Shaping a minibinder for a bacterial endonuclease/exonuclease/phosphatase domain-containing protein

The starting design is a 67-residue minibinder that lays two helices against its target, a bacterial endonuclease/exonuclease/phosphatase domain-containing protein.

Target sequence: MRLAVATYNVHRCVGWDGRYSRERILGVLEELQADLIALQEVEKEDTLHWLADHLRMTAIAGPMLQRAGACGNGVLTTCTLDEVRLVDLSIPHHEPRGAIDLDVRCGTEKVQVIATHLGLRPGERRWQVRELLKRFGARHCLLMGDINEWFLWGRPLRWINRIFGHSPPLRSFPSPFPLFALDRVWIRPPGSVTDIRVHKTALSRLASDHLPVRAVIEW

Starting design: MLEMFEEILKEVLDGLGLKATLSIRYEDGKLYVKINVKDPDNPENKKRLKRFKILFKIIYRKFPKHF

On the binder's first helix, Ile8, Glu11, Val12 and Leu16 cover a hydrophobic patch formed by target Trp150, Phe151, Phe177, Leu179 and Phe180. The second helix follows the target loop from Phe173 to Phe177, and its Lys62 reaches target Asp146 and His210. Every structure and binding outcome here comes from computation, not experiment. Each design is made from the running best, initially the starting design.

Binder Met4 grazes target Leu120, Pro122, Arg125 and Phe151, while binder Ile8 rests on target Trp150, Phe151 and Phe180. Is the M4E/I8V variant a weaker or stronger partner for the target? Much weaker, by prediction. Glu4 forms a salt bridge with target Arg125 and touches Trp150, and Val8 keeps the same aromatic neighbours. Lost hydrophobic bulk may outweigh the new charge pair, though neither mutation is tested alone.

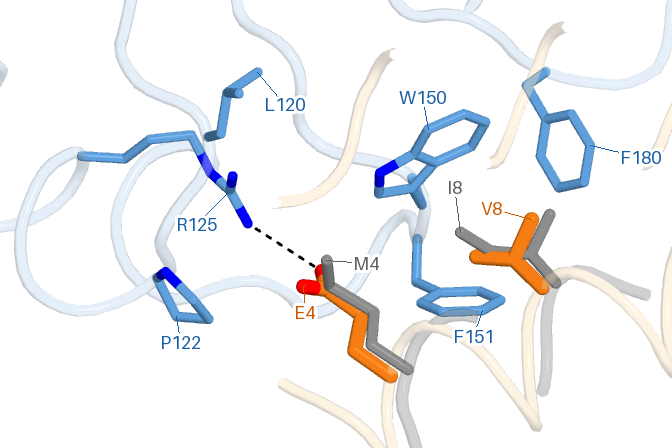
M4E/I8V near target Arg125, Trp150, Phe151 and Phe180, with old side chains gray, new ones orange and target residues blue. The close-ups each come from a single predicted structure, whose polar contacts are dashed; the description keeps to bonds found in a majority of the models.

Binder Arg51 leans on target Phe177, and binder Ile54 just brushes target Trp16. After R51G/I54E, does the binder attach better than before? No, it is predicted to attach far less well. Neither new residue holds a steady target contact, and binder Leu55 also loses target Phe177. Glycine may loosen the helix, and glutamate probably suits these aromatic surroundings poorly.

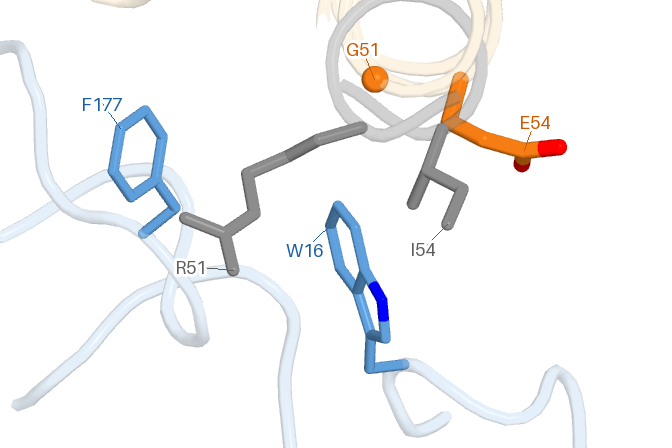
R51G/I54E with target Trp16 and Phe177.

Binder Leu9 has no lasting target contact, while binder Glu11 lies against target Phe180. Would you expect L9Q/E11Q to destabilise the complex? No, modelled stability stays about the same, and the starting design remains the running best. Gln11 adds target Phe151, and Gln9 stays out of contact. Gains along the first helix may be offset by losses along the second.

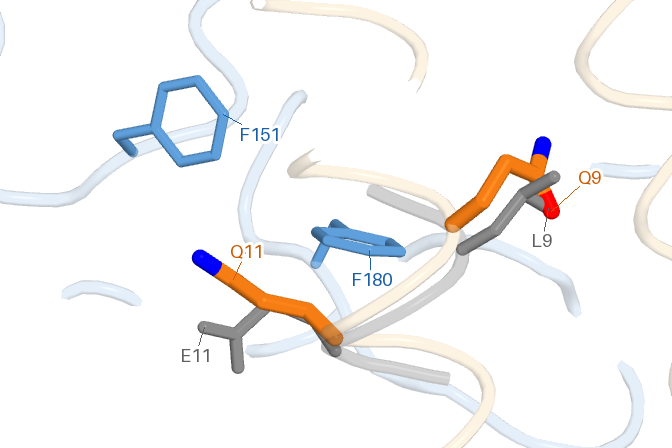
L9Q/E11Q with target Phe151 and Phe180.

In the second helix, binder Leu55 meets target Pro174 and Phe177, and binder Ile58 meets target Trp16, Phe173, Pro174, Pro176 and Asp209. Does L55V/I58L make a weaker or stronger partner? Stronger, the prediction says, and this becomes the running best. Val55 keeps the same neighbours, while Leu58 settles on target Trp16, Pro174 and Pro176. Both positions stay hydrophobic, so the gain probably comes from shape.

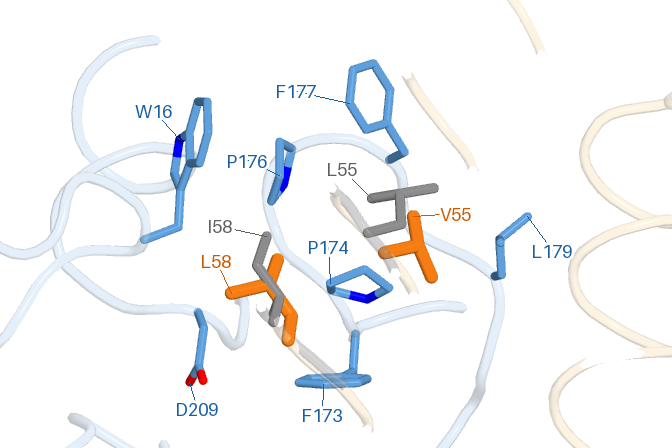
L55V/I58L with target Trp16, Pro174, Pro176 and Phe177.

Binder Ile8 sits among target Trp150, Phe151 and Phe180. Does the binder attach better after I8F? No, predicted attachment is far worse. The variant cannot be placed reliably on the target, so there are no contacts to interpret. A rigid ring may be too large for the space isoleucine fills.

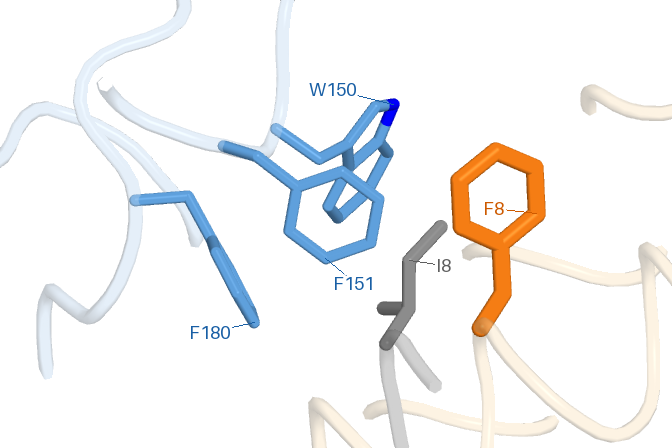
I8F with target Trp150, Phe151 and Phe180.

Binder Arg51, in the second helix, lies against target Phe177. Would you expect R51A to destabilise the complex? Yes, severely, according to the computation. No dependable binding arrangement emerges. Alanine favours helices, so the likelier problem is the loss of a long side chain that can reach the target's ring.

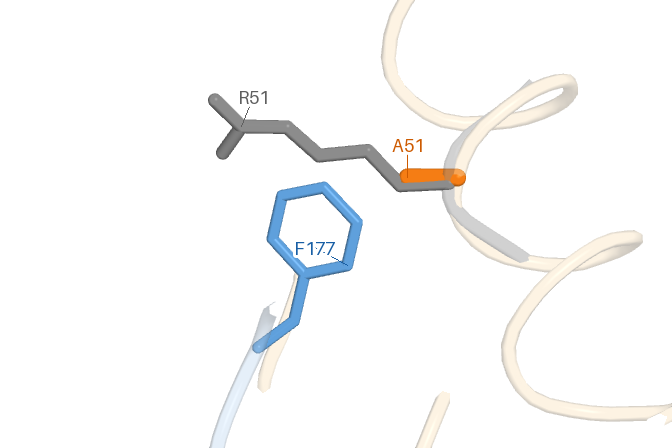
R51A laid onto the earlier design's pose, beside target Phe177.

Binder Lys62 touches target Trp150 and Phe173 and hydrogen-bonds to His210, while binder Pro64, in the following loop, skims target Leu120 and Arg121. Is the K62Y/P64Y variant a weaker or stronger partner? It is computed to be much weaker. Tyr62 contacts target Leu120 and Phe173 and hydrogen-bonds to Asp209, giving up Trp150 and His210, and Tyr64 finds no steady partner. Losing lysine's charge near acidic target residues is a plausible cause, though the two mutations come together.

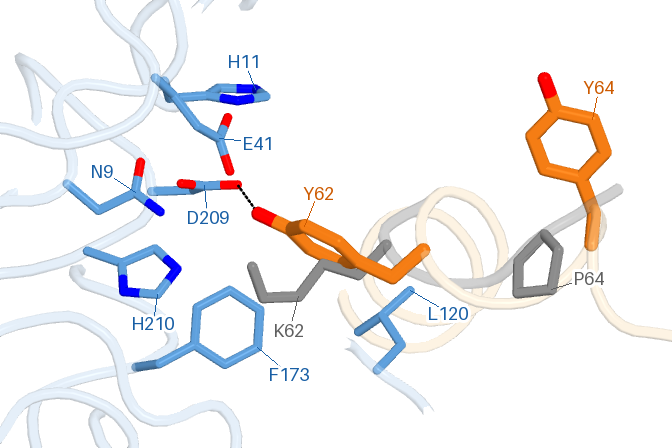
K62Y/P64Y with target Leu120, Phe173, Asp209 and His210.

Binder Glu7 touches target Phe151, and binder Ile54 now rests on target Trp16 and Phe177. Does E7Y/I54L help the binder attach? No, predicted attachment is about as before, and neither mutation is kept. Tyr7 and Leu54 retain the partners of the residues they replace, which suggests some tolerance at both positions.

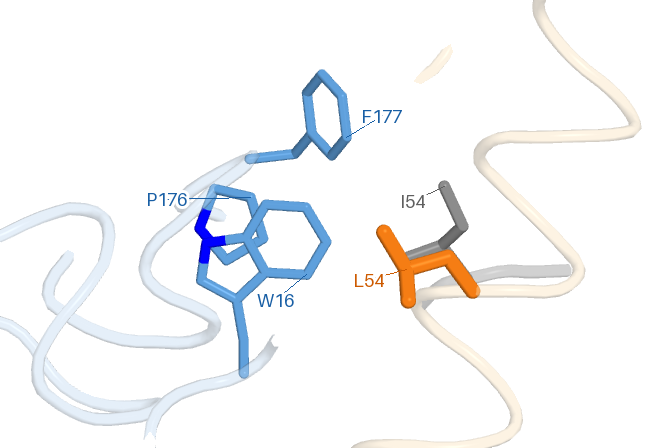
I54L with target Trp16, Pro176 and Phe177.

Binder Ile8 faces the rings of target Trp150, Phe151 and Phe180. Would you expect I8W to destabilise the complex? Yes, the modelled complex is far less stable. The binder's placement becomes uncertain, as it does with phenylalanine. Crowding is a reasonable guess, since an aromatic patch need not have room for another ring.

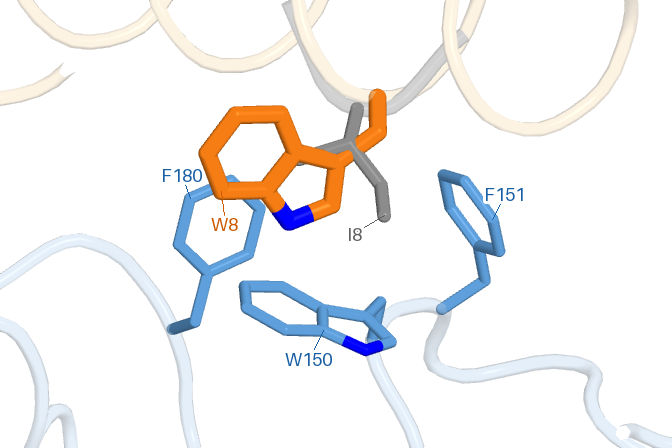
I8W laid onto the earlier design's pose, among target Trp150, Phe151 and Phe180.

Binder Ile54 spans target Trp16 and Phe177. Is the I54F variant a weaker or stronger partner? Far weaker, as modelled. Phe54 keeps only Trp16, and binder Leu58 slips off target Pro176. Isoleucine and leucine both reach the two target rings, so a branched aliphatic chain seems to fit better than a flat, bulky one.

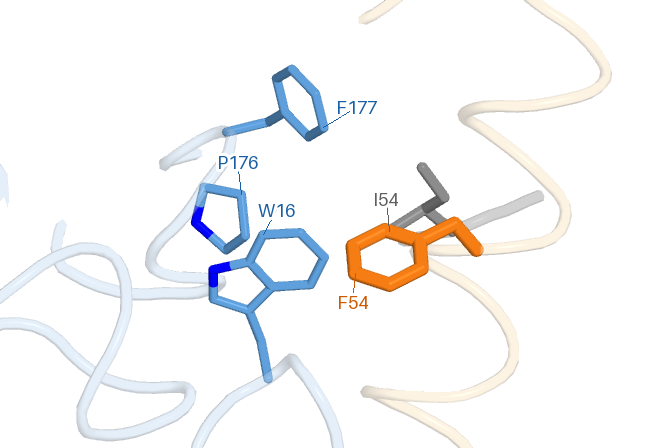
I54F with target Trp16, Pro176 and Phe177.

Binder Leu58 nestles against target Trp16, Pro174 and Pro176. Does the binder attach better after L58I, which restores the starting residue? No, it is expected to attach far less well. Ile58 touches target Trp16 and Phe173 but neither proline, and binder Arg61 loses a salt bridge to target Asp209. Leucine therefore matters, at least alongside Val55, perhaps because branching farther from the backbone fits the proline surface better.

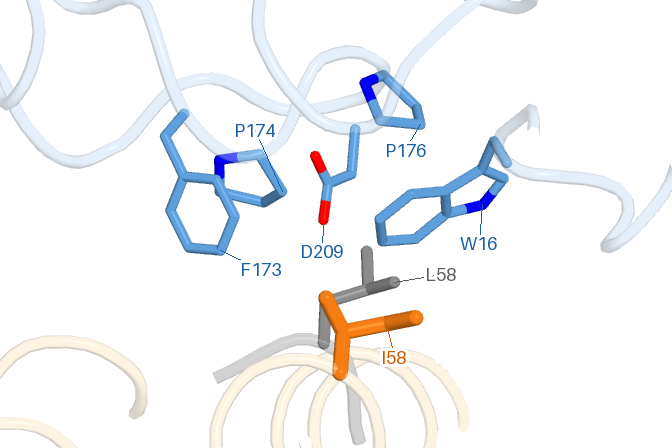
L58I with target Trp16, Phe173, Pro174, Pro176 and Asp209.

Binder Arg51 contacts target Phe177, and binder Lys62 engages target Trp150, Phe173 and His210. Would you expect R51F/K62L to destabilise the complex? Yes, a large loss of stability is predicted. No trustworthy placement is found, so contacts cannot explain it. Both mutations trade a long, positive side chain for a hydrophobic one, and either could be responsible.

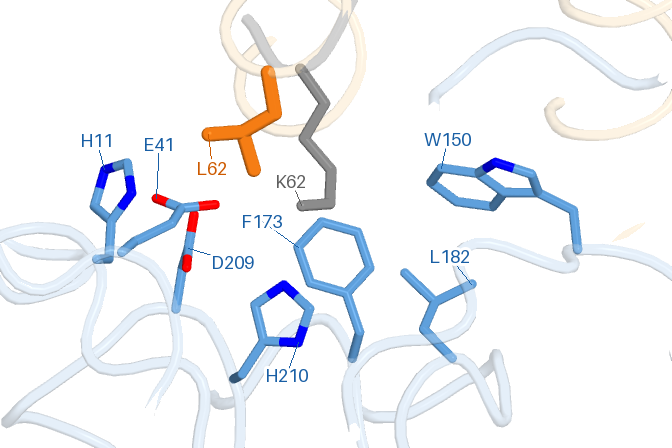
K62L laid onto the earlier design's pose, near target Glu41, Trp150, Phe173 and His210.

Binder Glu11 now lies against both target Phe151 and Phe180. Does E11Q alone make a weaker or stronger partner? Stronger, by prediction, and it joins L55V/I58L in the running best. Gln11 keeps both neighbours, and binder Met4 gains target Phe151. A neutral amide may sit more comfortably by these rings than a negative charge. The earlier L9Q/E11Q design shows no such gain, possibly because of Gln9 or its different second helix.

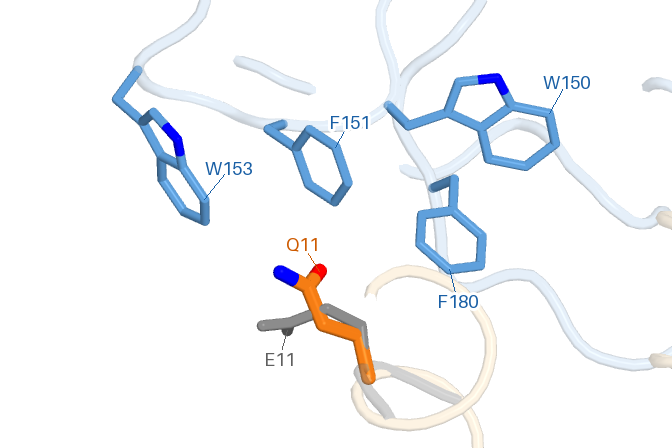
E11Q with target Trp150, Phe151, Trp153 and Phe180.

Binder Leu9 still makes no steady target contact, and binder Val12 touches target Leu179 and Phe180. After L9N/V12A, does the binder attach better than before? Yes, it is predicted to, and both mutations enter the running best. Asn9 stays off the target, Ala12 keeps Phe180, and binder Val55 picks up Leu179. The smaller residue at position 12 may let the second helix settle closer, but neither mutation can be credited separately.

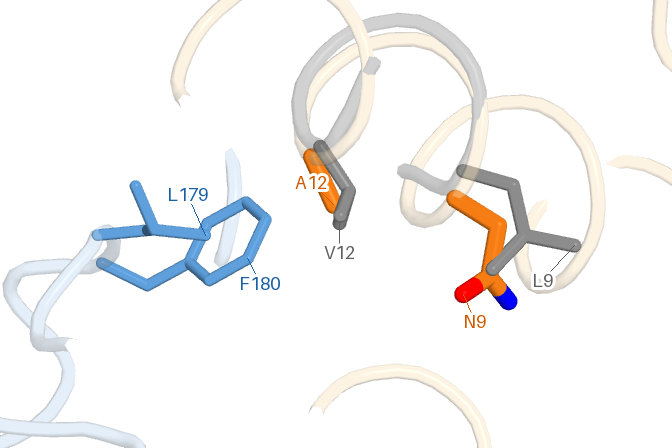
L9N/V12A with target Leu179 and Phe180.

Binder Met4 rests on target Pro122 and Phe151. Binder Lys62 now forms a salt bridge with target Glu41, hydrogen-bonds to His210 and runs along Trp150, Phe173 and Leu182. Would you expect M4A/K62L to destabilise the complex? Yes, computed stability drops sharply. Ala4 keeps only Phe151, and Leu62 only Trp150 and Phe173. Leucine cannot replace lysine's polar bonds, which probably matters, although shortening Met4 may contribute.

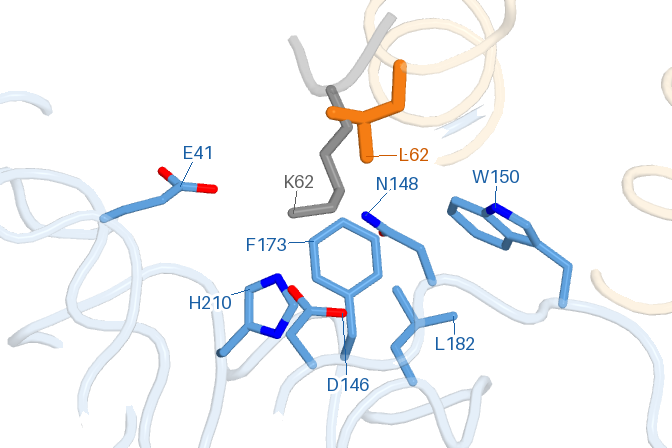
K62L with target Glu41, Trp150, Phe173, Leu182 and His210.

Binder Pro64, in the loop after the second helix, sits against target Leu120. Is the P64Y variant a weaker or stronger partner? Apparently neither, as modelled, so proline stays. Tyr64 has no lasting contact, but binder His66 takes over at Leu120, which may compensate. This points to K62Y as the likelier cause of the earlier K62Y/P64Y loss.

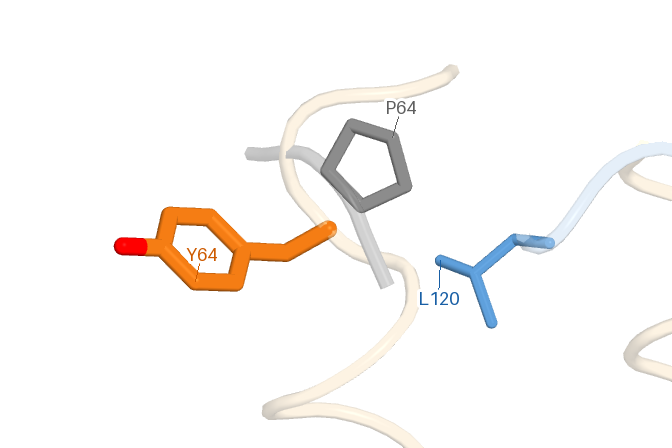
P64Y with target Leu120.

The best design overall carries L9N/E11Q/V12A/L55V/I58L. It is predicted to bind far better than the starting design, and its interface is modelled with confidence.

Final design: MLEMFEEINKQALDGLGLKATLSIRYEDGKLYVKINVKDPDNPENKKRLKRFKIVFKLIYRKFPKHF

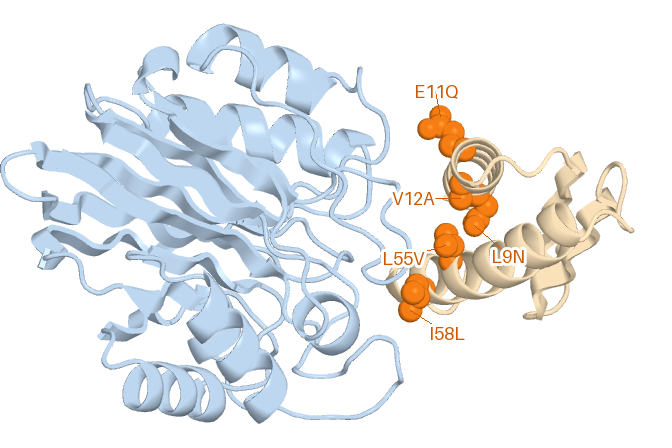
The whole final complex, with the target pale blue, the binder pale orange and side chains that differ from the start as orange spheres.

What does this target want from a binder? The predictions favour modestly sized side chains against its aromatic loops. On the first helix, that means Ile8 among target Trp150, Phe151 and Phe180, flanked by Met4, a neutral Gln11 and a small Ala12, the last tested only with Asn9. On the second, they favour isoleucine or leucine at 54, with Val55 and especially Leu58, across target Trp16, Pro174, Pro176 and Phe177.

They also favour keeping the binder's long, positive side chains: Arg51 on target Phe177, and Lys62 reaching target Glu41 and His210. Binder Arg61 pairs with target Asp209 and His11, though it is never varied. The predictions argue against aromatic rings at binder positions 8 and 54, shortening Arg51 and returning Leu58 to isoleucine. Replacing Lys62 also looks costly, although it is only ever changed alongside another residue.